Mutating a minibinder against a cubilin CUB domain

An isoleucine on a surface loop sits in the middle of this site on a CUB domain of rat cubilin, with aromatic and charged residues around it. A 93-residue minibinder faces the site with a sheet of strands. Nothing here is measured: structures are computed, and each mutation's effect is inferred from how a prediction model scores the interface.

The target sequence: CGGYLTEDNQSFVSPDSDSNGRYDKGLSCIWYIVAPENKLVKLTFNVFTLEGPSSAGSCVYDYVQIADGASINSYLGGKFCGSRMPAPFISSGNFLTFQFVSDVTVEMRGFNATYTFV

The starting binder: GARVESYDVKRRGDYVIVFIWVREPDGNRGRVSVMVDPNDLSDMEILVLGPDSYTVNSPELKRRFAKVLKRLLSDPSLRREAVEEMVELLDNQ

Folding the sequences together gives this model.
């Protein structure tokens, strides 16, 4: 799962290999969204429901992590879980890295995200 | 409140995007992005990533941002101060 996303105005979703309406377990998927050099990436969620945070409020089970740059270790744009849909995110350069992690239990509806080059 | 660490101003066609990287009091990183039409400062989108991720919808706060952005766009030497003022406005909302 994951890979390079290079076409403008596309959507991608949490993997659901058996089509049961819930995301697969035990995933670590990374998408690298690559805009033309003179464009930025704007990411918007259409669907977002993941396993919620720990009692301490941290996304430690299932989460989406967004990094502003070409690797997951670039400037962290945010780490998200639960049912509250994150706001849109605009990268500062032509790369955005998006990671989805799911643990071995509890799966939810997942996410559907769209990106555009701006 | 949050402290400005760096900022960048980019032109994108008919729009300007201001990126502001901040350090929150708890040591975590945050970011504000403002996308605005420099010829119509009422036409703006303000996205905040801090303890929460949200879009600013307050017309009053947007009007105050427009005033600061006018200074930022007219005089590059005022950009740091303008950026710090925008962060202060968000801290006080």
């Amino acid at each position: 799962c994951g890979g390079y996303l290079t076409e403008d105005n596309q959507s991608f979703v949490s993997p659901d290999s058996d089509s049961n309406g819930r995301y697969d377990k035990g995933l670590s998927c990374i998408w690298y969204i690559v805009a033309p050099e003179n464009k930025l990436v704007k990411l918007t969620f259409n669907v977002f429901t993941l396993e919620g945070p720990s009692s301490a409020g941290s996304c430690v089970y299932d989460y989406v992590q967004i990094a502003d740059g070409a690797s997951i270790n670039s400037y962290l744009g945010g780490k998200f879980c639960g049912s509250r849909m994150p706001a849109p995110f605009i990268s500062s350069g032509n790369f955005l890295t998006f990671q989805f992690v799911s643990d071995v239990t509890v799966e939810m509806r997942g996410f559907n995200a769209t990106y555009t080059f701006v | 409140g949050a402290r400005v660490e760096s900022y960048d101003v980019k032109r994108r066609g008919d729009y300007v995007i201001v990126f502001i990287w901040v350090r929150e009091p708890d040591g975590n990183r945050g970011r504000v992005s403002v996308m605005v039409d420099p010829n119509d400062l009422s036409d703006m989108e303000i996205l905040v990533l801090g303890p929460d991720s949200y879009t600013v919808n307050s017309p009053e706060l947007k009007r105050r941002f427009a005033k600061v952005l006018k200074r930022l766009l007219s005089d590059p030497s005022l950009r740091r101060e303008a950026v710090e003022e925008m962060v202060e406005l968000l801290d006080n909302q």

Every design mutates the best binder so far, called the incumbent.

What happens with R31I? Binder Arg31, on strand 3, forms a salt bridge with target Asp68, rests on Phe89 and hydrogen-bonds to the Ile90 backbone. The design is far inferior by the score. The model cannot place it reliably, perhaps because isoleucine lacks both the charge and the reach of arginine.

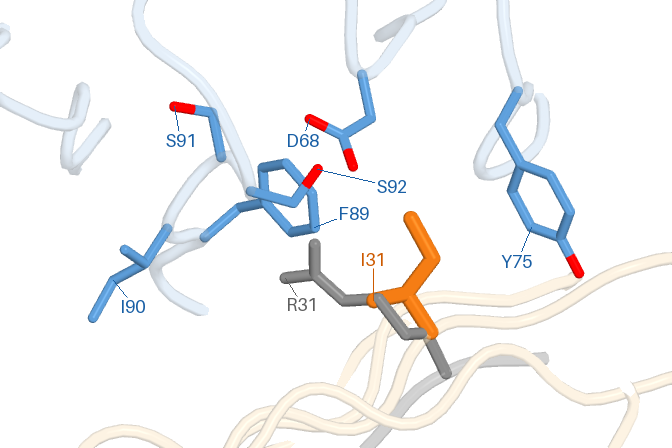
R31I, with the old side chain gray, the new one orange, and target residues including Asp68, Phe89 and Ile90 blue. These views use one predicted model apiece and draw its polar contacts as dashes; the text goes by what most predictions agree on, which may be fewer bonds.

How does F19I+S53T fare? On binder strand 2, Phe19 covers target Leu40, Ile90, Ser91 and Ser92, while Ser53 on strand 5 touches target Phe80 and hydrogen-bonds to the Ala87 backbone. This is a much poorer predicted binder, with no dependable placement. Either beta-branched replacement could be responsible.

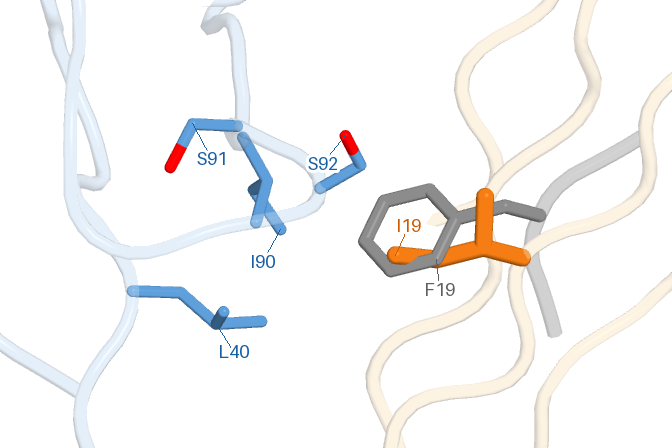
F19I beside target Leu40, Ile90, Ser91 and Ser92.

What about S53Q, which lengthens that serine beside target Phe80 and Ala87? By the score it is greatly inferior. Binder Gln53 keeps the Phe80 contact but loses the backbone hydrogen bond. Binder Leu47 also leaves target Ile90, and binder Asp52 loses its salt bridge to target Arg84, suggesting that glutamine disturbs the fit nearby.

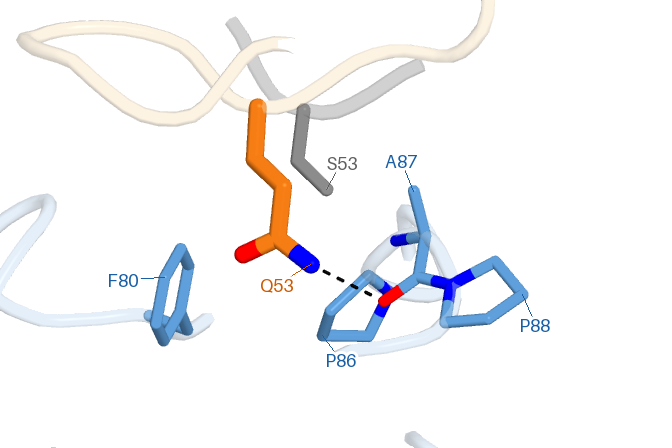
S53Q with target Phe80, Pro86, Ala87 and Pro88.

What does F19A+W21L+R31K do? Along with binder Phe19 and Arg31, both in contact with target Ile90, it replaces Trp21 on strand 2, which lies against target Tyr75 and Ser92. Predicted binding is far poorer, and the arrangement of the complex is uncertain. Losing aromatic surface may matter, but the mutations cannot be judged separately.

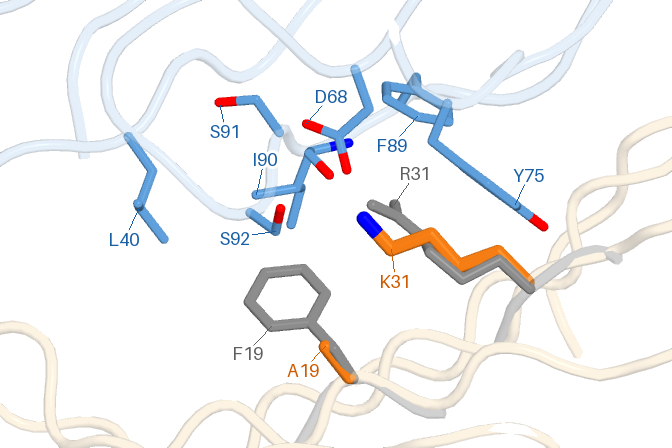
R31K and F19A laid onto the incumbent's pose, near target Leu40, Asp68 and Ile90.

And W21R alone, at the contact with target Tyr75 and Ser92? The score rates it far inferior, and no reliable complex emerges. A flexible, charged chain probably substitutes badly for the broad indole ring.

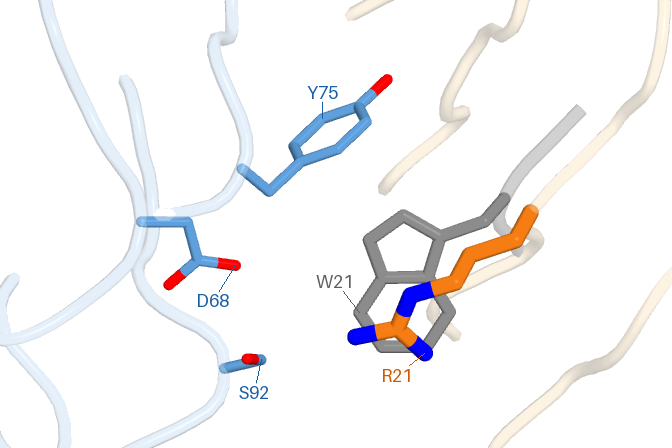
W21R near target Asp68, Tyr75 and Ser92.

How does R31L compare, replacing the arginine paired with target Asp68? It is a poorer predicted binder. Binder Leu31 touches target Asp68, Tyr75 and Phe89 without polar bonds, and the binder shifts, gaining some packing but losing, among other contacts, the salt bridge from its Glu45 to target Lys42. Arginine's polar bonds seem to help position the sheet.

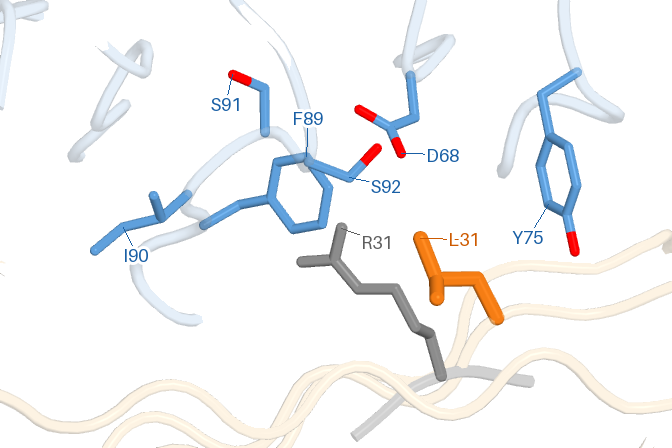
R31L among target Asp68, Tyr75 and Phe89.

What follows from R29M? Binder Arg29, on strand 3, only grazes target Tyr75 and Leu76. The score is essentially level, so the incumbent stays. Binder Met29 settles against Tyr75 while binder Arg31 leaves target Phe89, possibly an even trade.

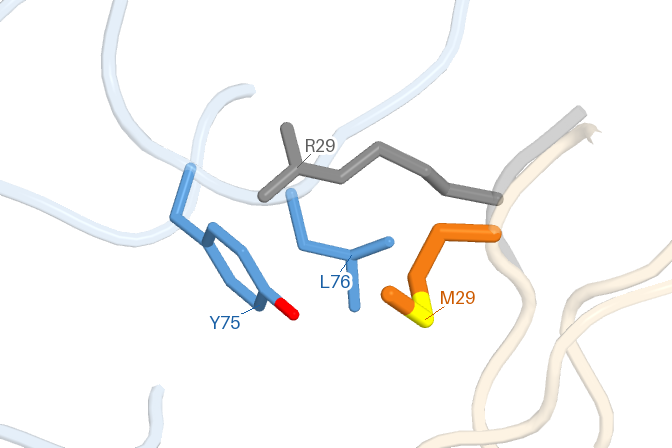
R29M beside target Tyr75 and Leu76.

Where does I17L+F19V land? On binder strand 2, Ile17 brushes target Leu40 and Phe19 spans the patch around target Ile90. The design is much inferior by the score and cannot be placed with confidence. Valine may be too small for that patch, though its effect is not isolated.

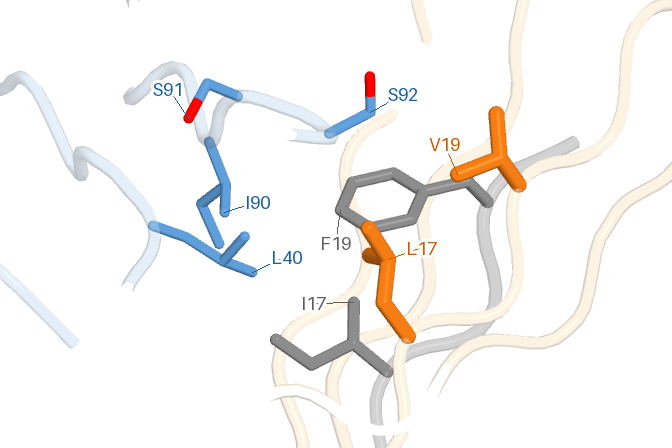
F19V and I17L facing target Leu40, Ile90, Ser91 and Ser92.

What comes of R12E+R31M+D52Y? Binder Arg12, on strand 1, hydrogen-bonds to the target Asn38 backbone and touches Leu40; binder Arg31 and loop residue Asp52 pair with target Asp68 and Arg84, respectively. The result is a far poorer predicted binder with no trustworthy placement. Removing these salt bridges together is a plausible cause.

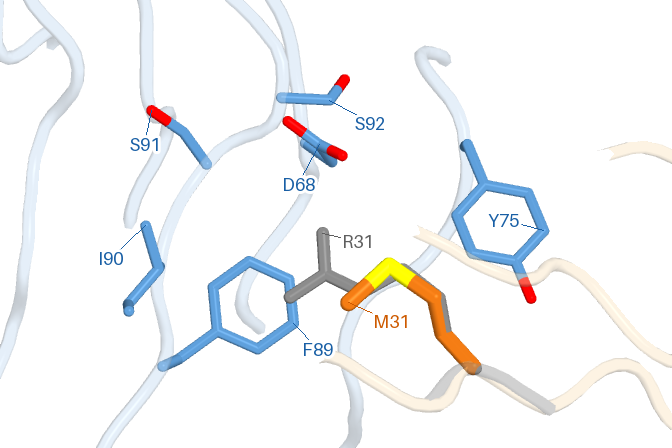
R31M overlaid on the incumbent's pose, with target Asp68, Phe89 and Ile90.

What is the effect of L49H+M86L? Binder Leu49, on strand 4, lies against target Gly77 and Phe80, while Met86 in binder helix 2 has no lasting target contact. The design is superior by the score and becomes the incumbent. Binder His49 meets target Ala87 and Phe89 and hydrogen-bonds to the Pro88 backbone. That bond may explain the gain, although a contribution from M86L cannot be excluded.

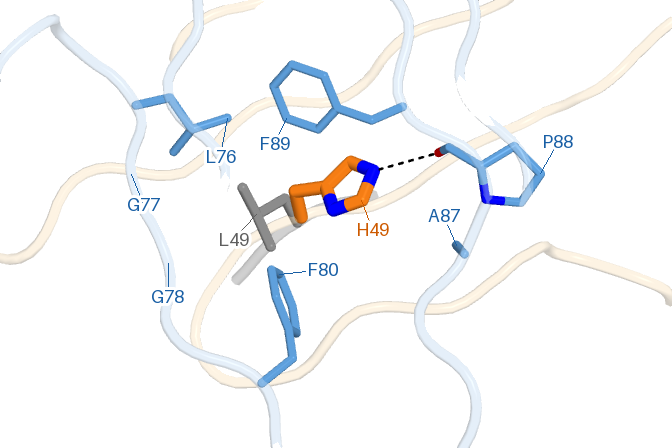
L49H with target Gly77, Phe80, Ala87, Pro88 and Phe89.

How does I17V+E45V+H49L perform? Binder Ile17 skims target Leu40 and Ile90, Glu45 on strand 4 pairs with target Lys42, and binder His49 bonds to the target Pro88 backbone. Predicted binding is much poorer, with no credible complex. The starting binder docks with leucine at position 49, so that reversion is probably not the whole cause; the lost salt bridge may add to it.

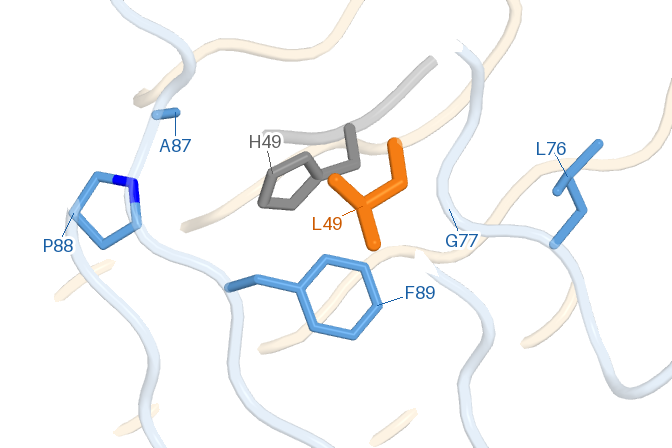
H49L near target Ala87, Pro88 and Phe89.

What does M35I+S53Y+Y54Q change? Binder Met35, on strand 3, touches target Ile90. On strand 5, Ser53 contacts target Phe80, Pro86 and Ala87, and binder Tyr54 grazes target Arg84 and Ala87. The design is inferior by the score. Binder Tyr53 reaches further, to target Ile66, Leu76 and Phe89, but binder Arg12, Arg31 and Leu47 lose packing. The local gain may come at the expense of the wider fit.

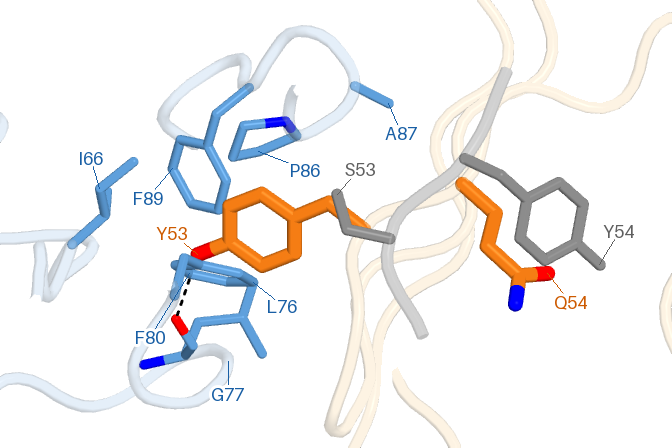
S53Y and Y54Q with target Ile66, Leu76, Phe80 and Ala87.

What of R12V+F19Y+R31H? Binder Arg12 contacts target Asn38, Leu40 and Val118, binder Phe19 covers target Leu40 and Ile90, and binder Arg31 pairs with target Asp68. A poorer predicted binder results. Its Val12 keeps only Leu40, its Tyr19 loses Leu40, and its His31 touches only target Leu76. The missing polar bonds of the arginines likely contribute.

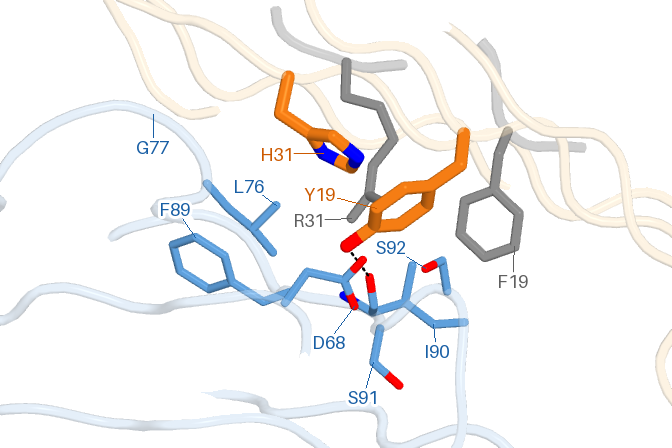
F19Y and R31H near target Asp68, Leu76 and Ile90.

How does W21H+H49F turn out? In the incumbent, Trp21 rests on target Ser92 and His49 bonds to the target Pro88 backbone. By the score the design is far inferior. Binder His21 touches target Tyr75 instead, while binder Phe49 lies against target Phe80, Pro88 and Phe89 with no hydrogen bond. The smaller ring at 21, the lost bond or both could account for this.

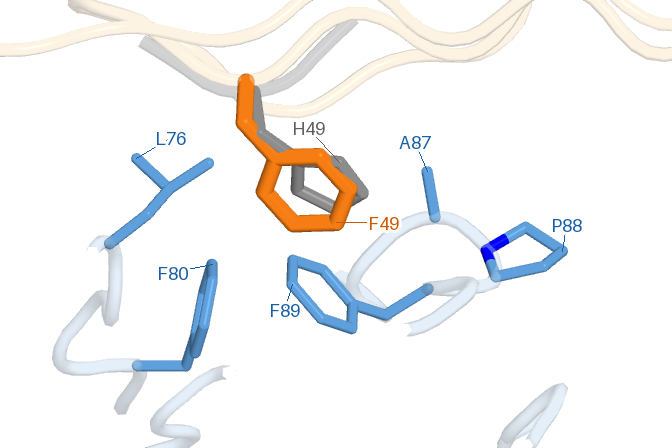
H49F among target Phe80, Pro88 and Phe89.

What happens with L47Y, on strand 4, where the leucine lies over target Pro88 and Ile90? This is a better predicted binder, and it takes over as incumbent. Binder Tyr47 keeps those contacts and also reaches target Lys42, so the larger ring probably covers the surface more fully.

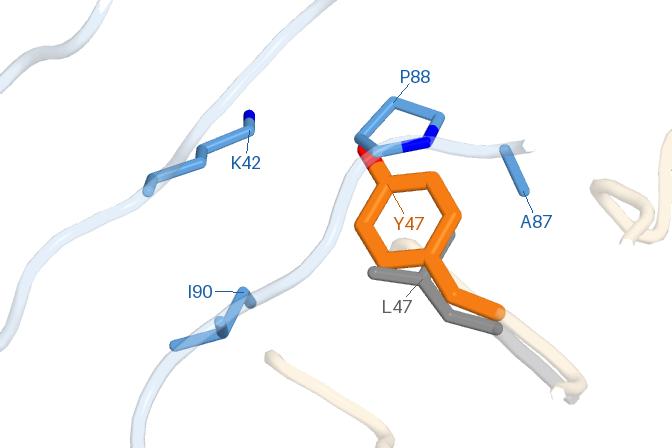
L47Y beside target Lys42, Pro88 and Ile90.

What does E24D+S33A+Y54M bring? Binder Glu24, on strand 2, makes no stable target contact; Ser33 on strand 3 brushes target Ile90, and binder Tyr54 brushes target Ala87. The design is superior by the score, and all three mutations are carried forward. The new residues hardly touch the target, so their contacts do not explain the gain. A subtle repositioning might: binder His49 adds a bond to the target Ala87 backbone and binder Ser53 packs closer to Ala87, though binder Tyr47 leaves target Lys42.

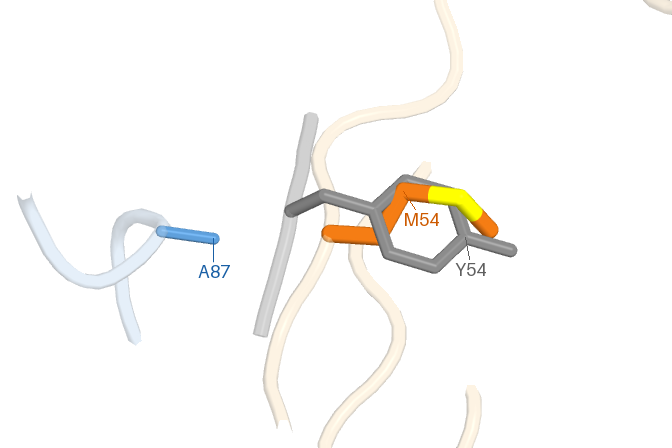
Y54M next to target Ala87.

How does F19H+R29Q+Y47F fare? Binder Phe19 covers the target patch including Leu40, binder Arg29 now rests on target Tyr75, and binder Tyr47 lies over target Pro88 and Ile90. Predicted binding is poorer. Binder His19 bonds to the Ile90 backbone but gives up Leu40 and Ser91, binder Gln29 loses steady contact, and binder Phe47 keeps its packing and adds target Lys42. Reduced coverage at 19 and 29 is a possible reason.

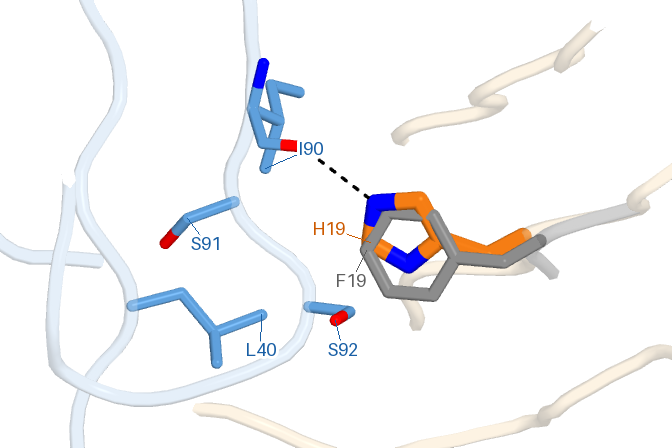
F19H with target Leu40, Ile90, Ser91 and Ser92.

The best design overall carries E24D+S33A+L47Y+L49H+Y54M+M86L. It is far superior to the start by the score, and its interface is confidently predicted.

Its sequence: GARVESYDVKRRGDYVIVFIWVRDPDGNRGRVAVMVDPNDLSDMEIYVHGPDSMTVNSPELKRRFAKVLKRLLSDPSLRREAVEELVELLDNQ

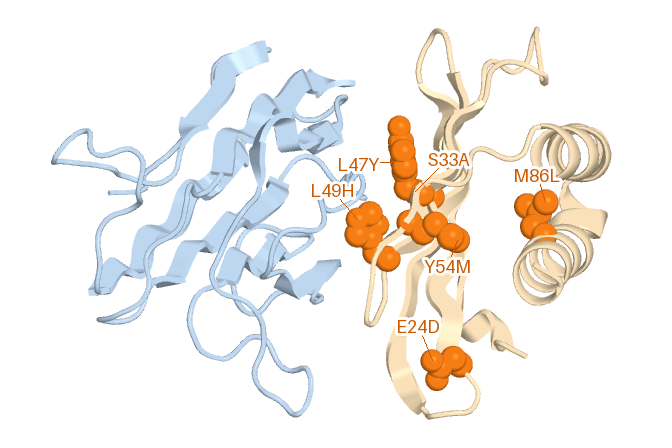
The whole final complex, with the target pale blue, the binder pale orange and side chains that differ from the start as orange spheres.

For this target, the predictions favor a sheet that covers the region around Ile90 with aromatic rings: binder Phe19 toward target Leu40, binder Trp21 toward target Tyr75 and Ser92, and binder Tyr47 over target Pro88. They also favor hydrogen bonds to the exposed target backbone at Ala87, Pro88 and Ile90, supplied by binder Ser53, His49 and Arg31. Complementary charges complete the modelled interface, with binder Arg31, Glu45 and Asp52 facing target Asp68, Lys42 and Arg84, respectively.

Single mutations support the choices at binder positions 21, 31, 47 and 53, while the others rest on combined mutations. The predictions disfavor aliphatic residues at 31, arginine at 21 and glutamine at 53, and every design that replaces Phe19 is inferior by the score. They favor added packing where it leaves the existing polar bonds and the surrounding fit intact.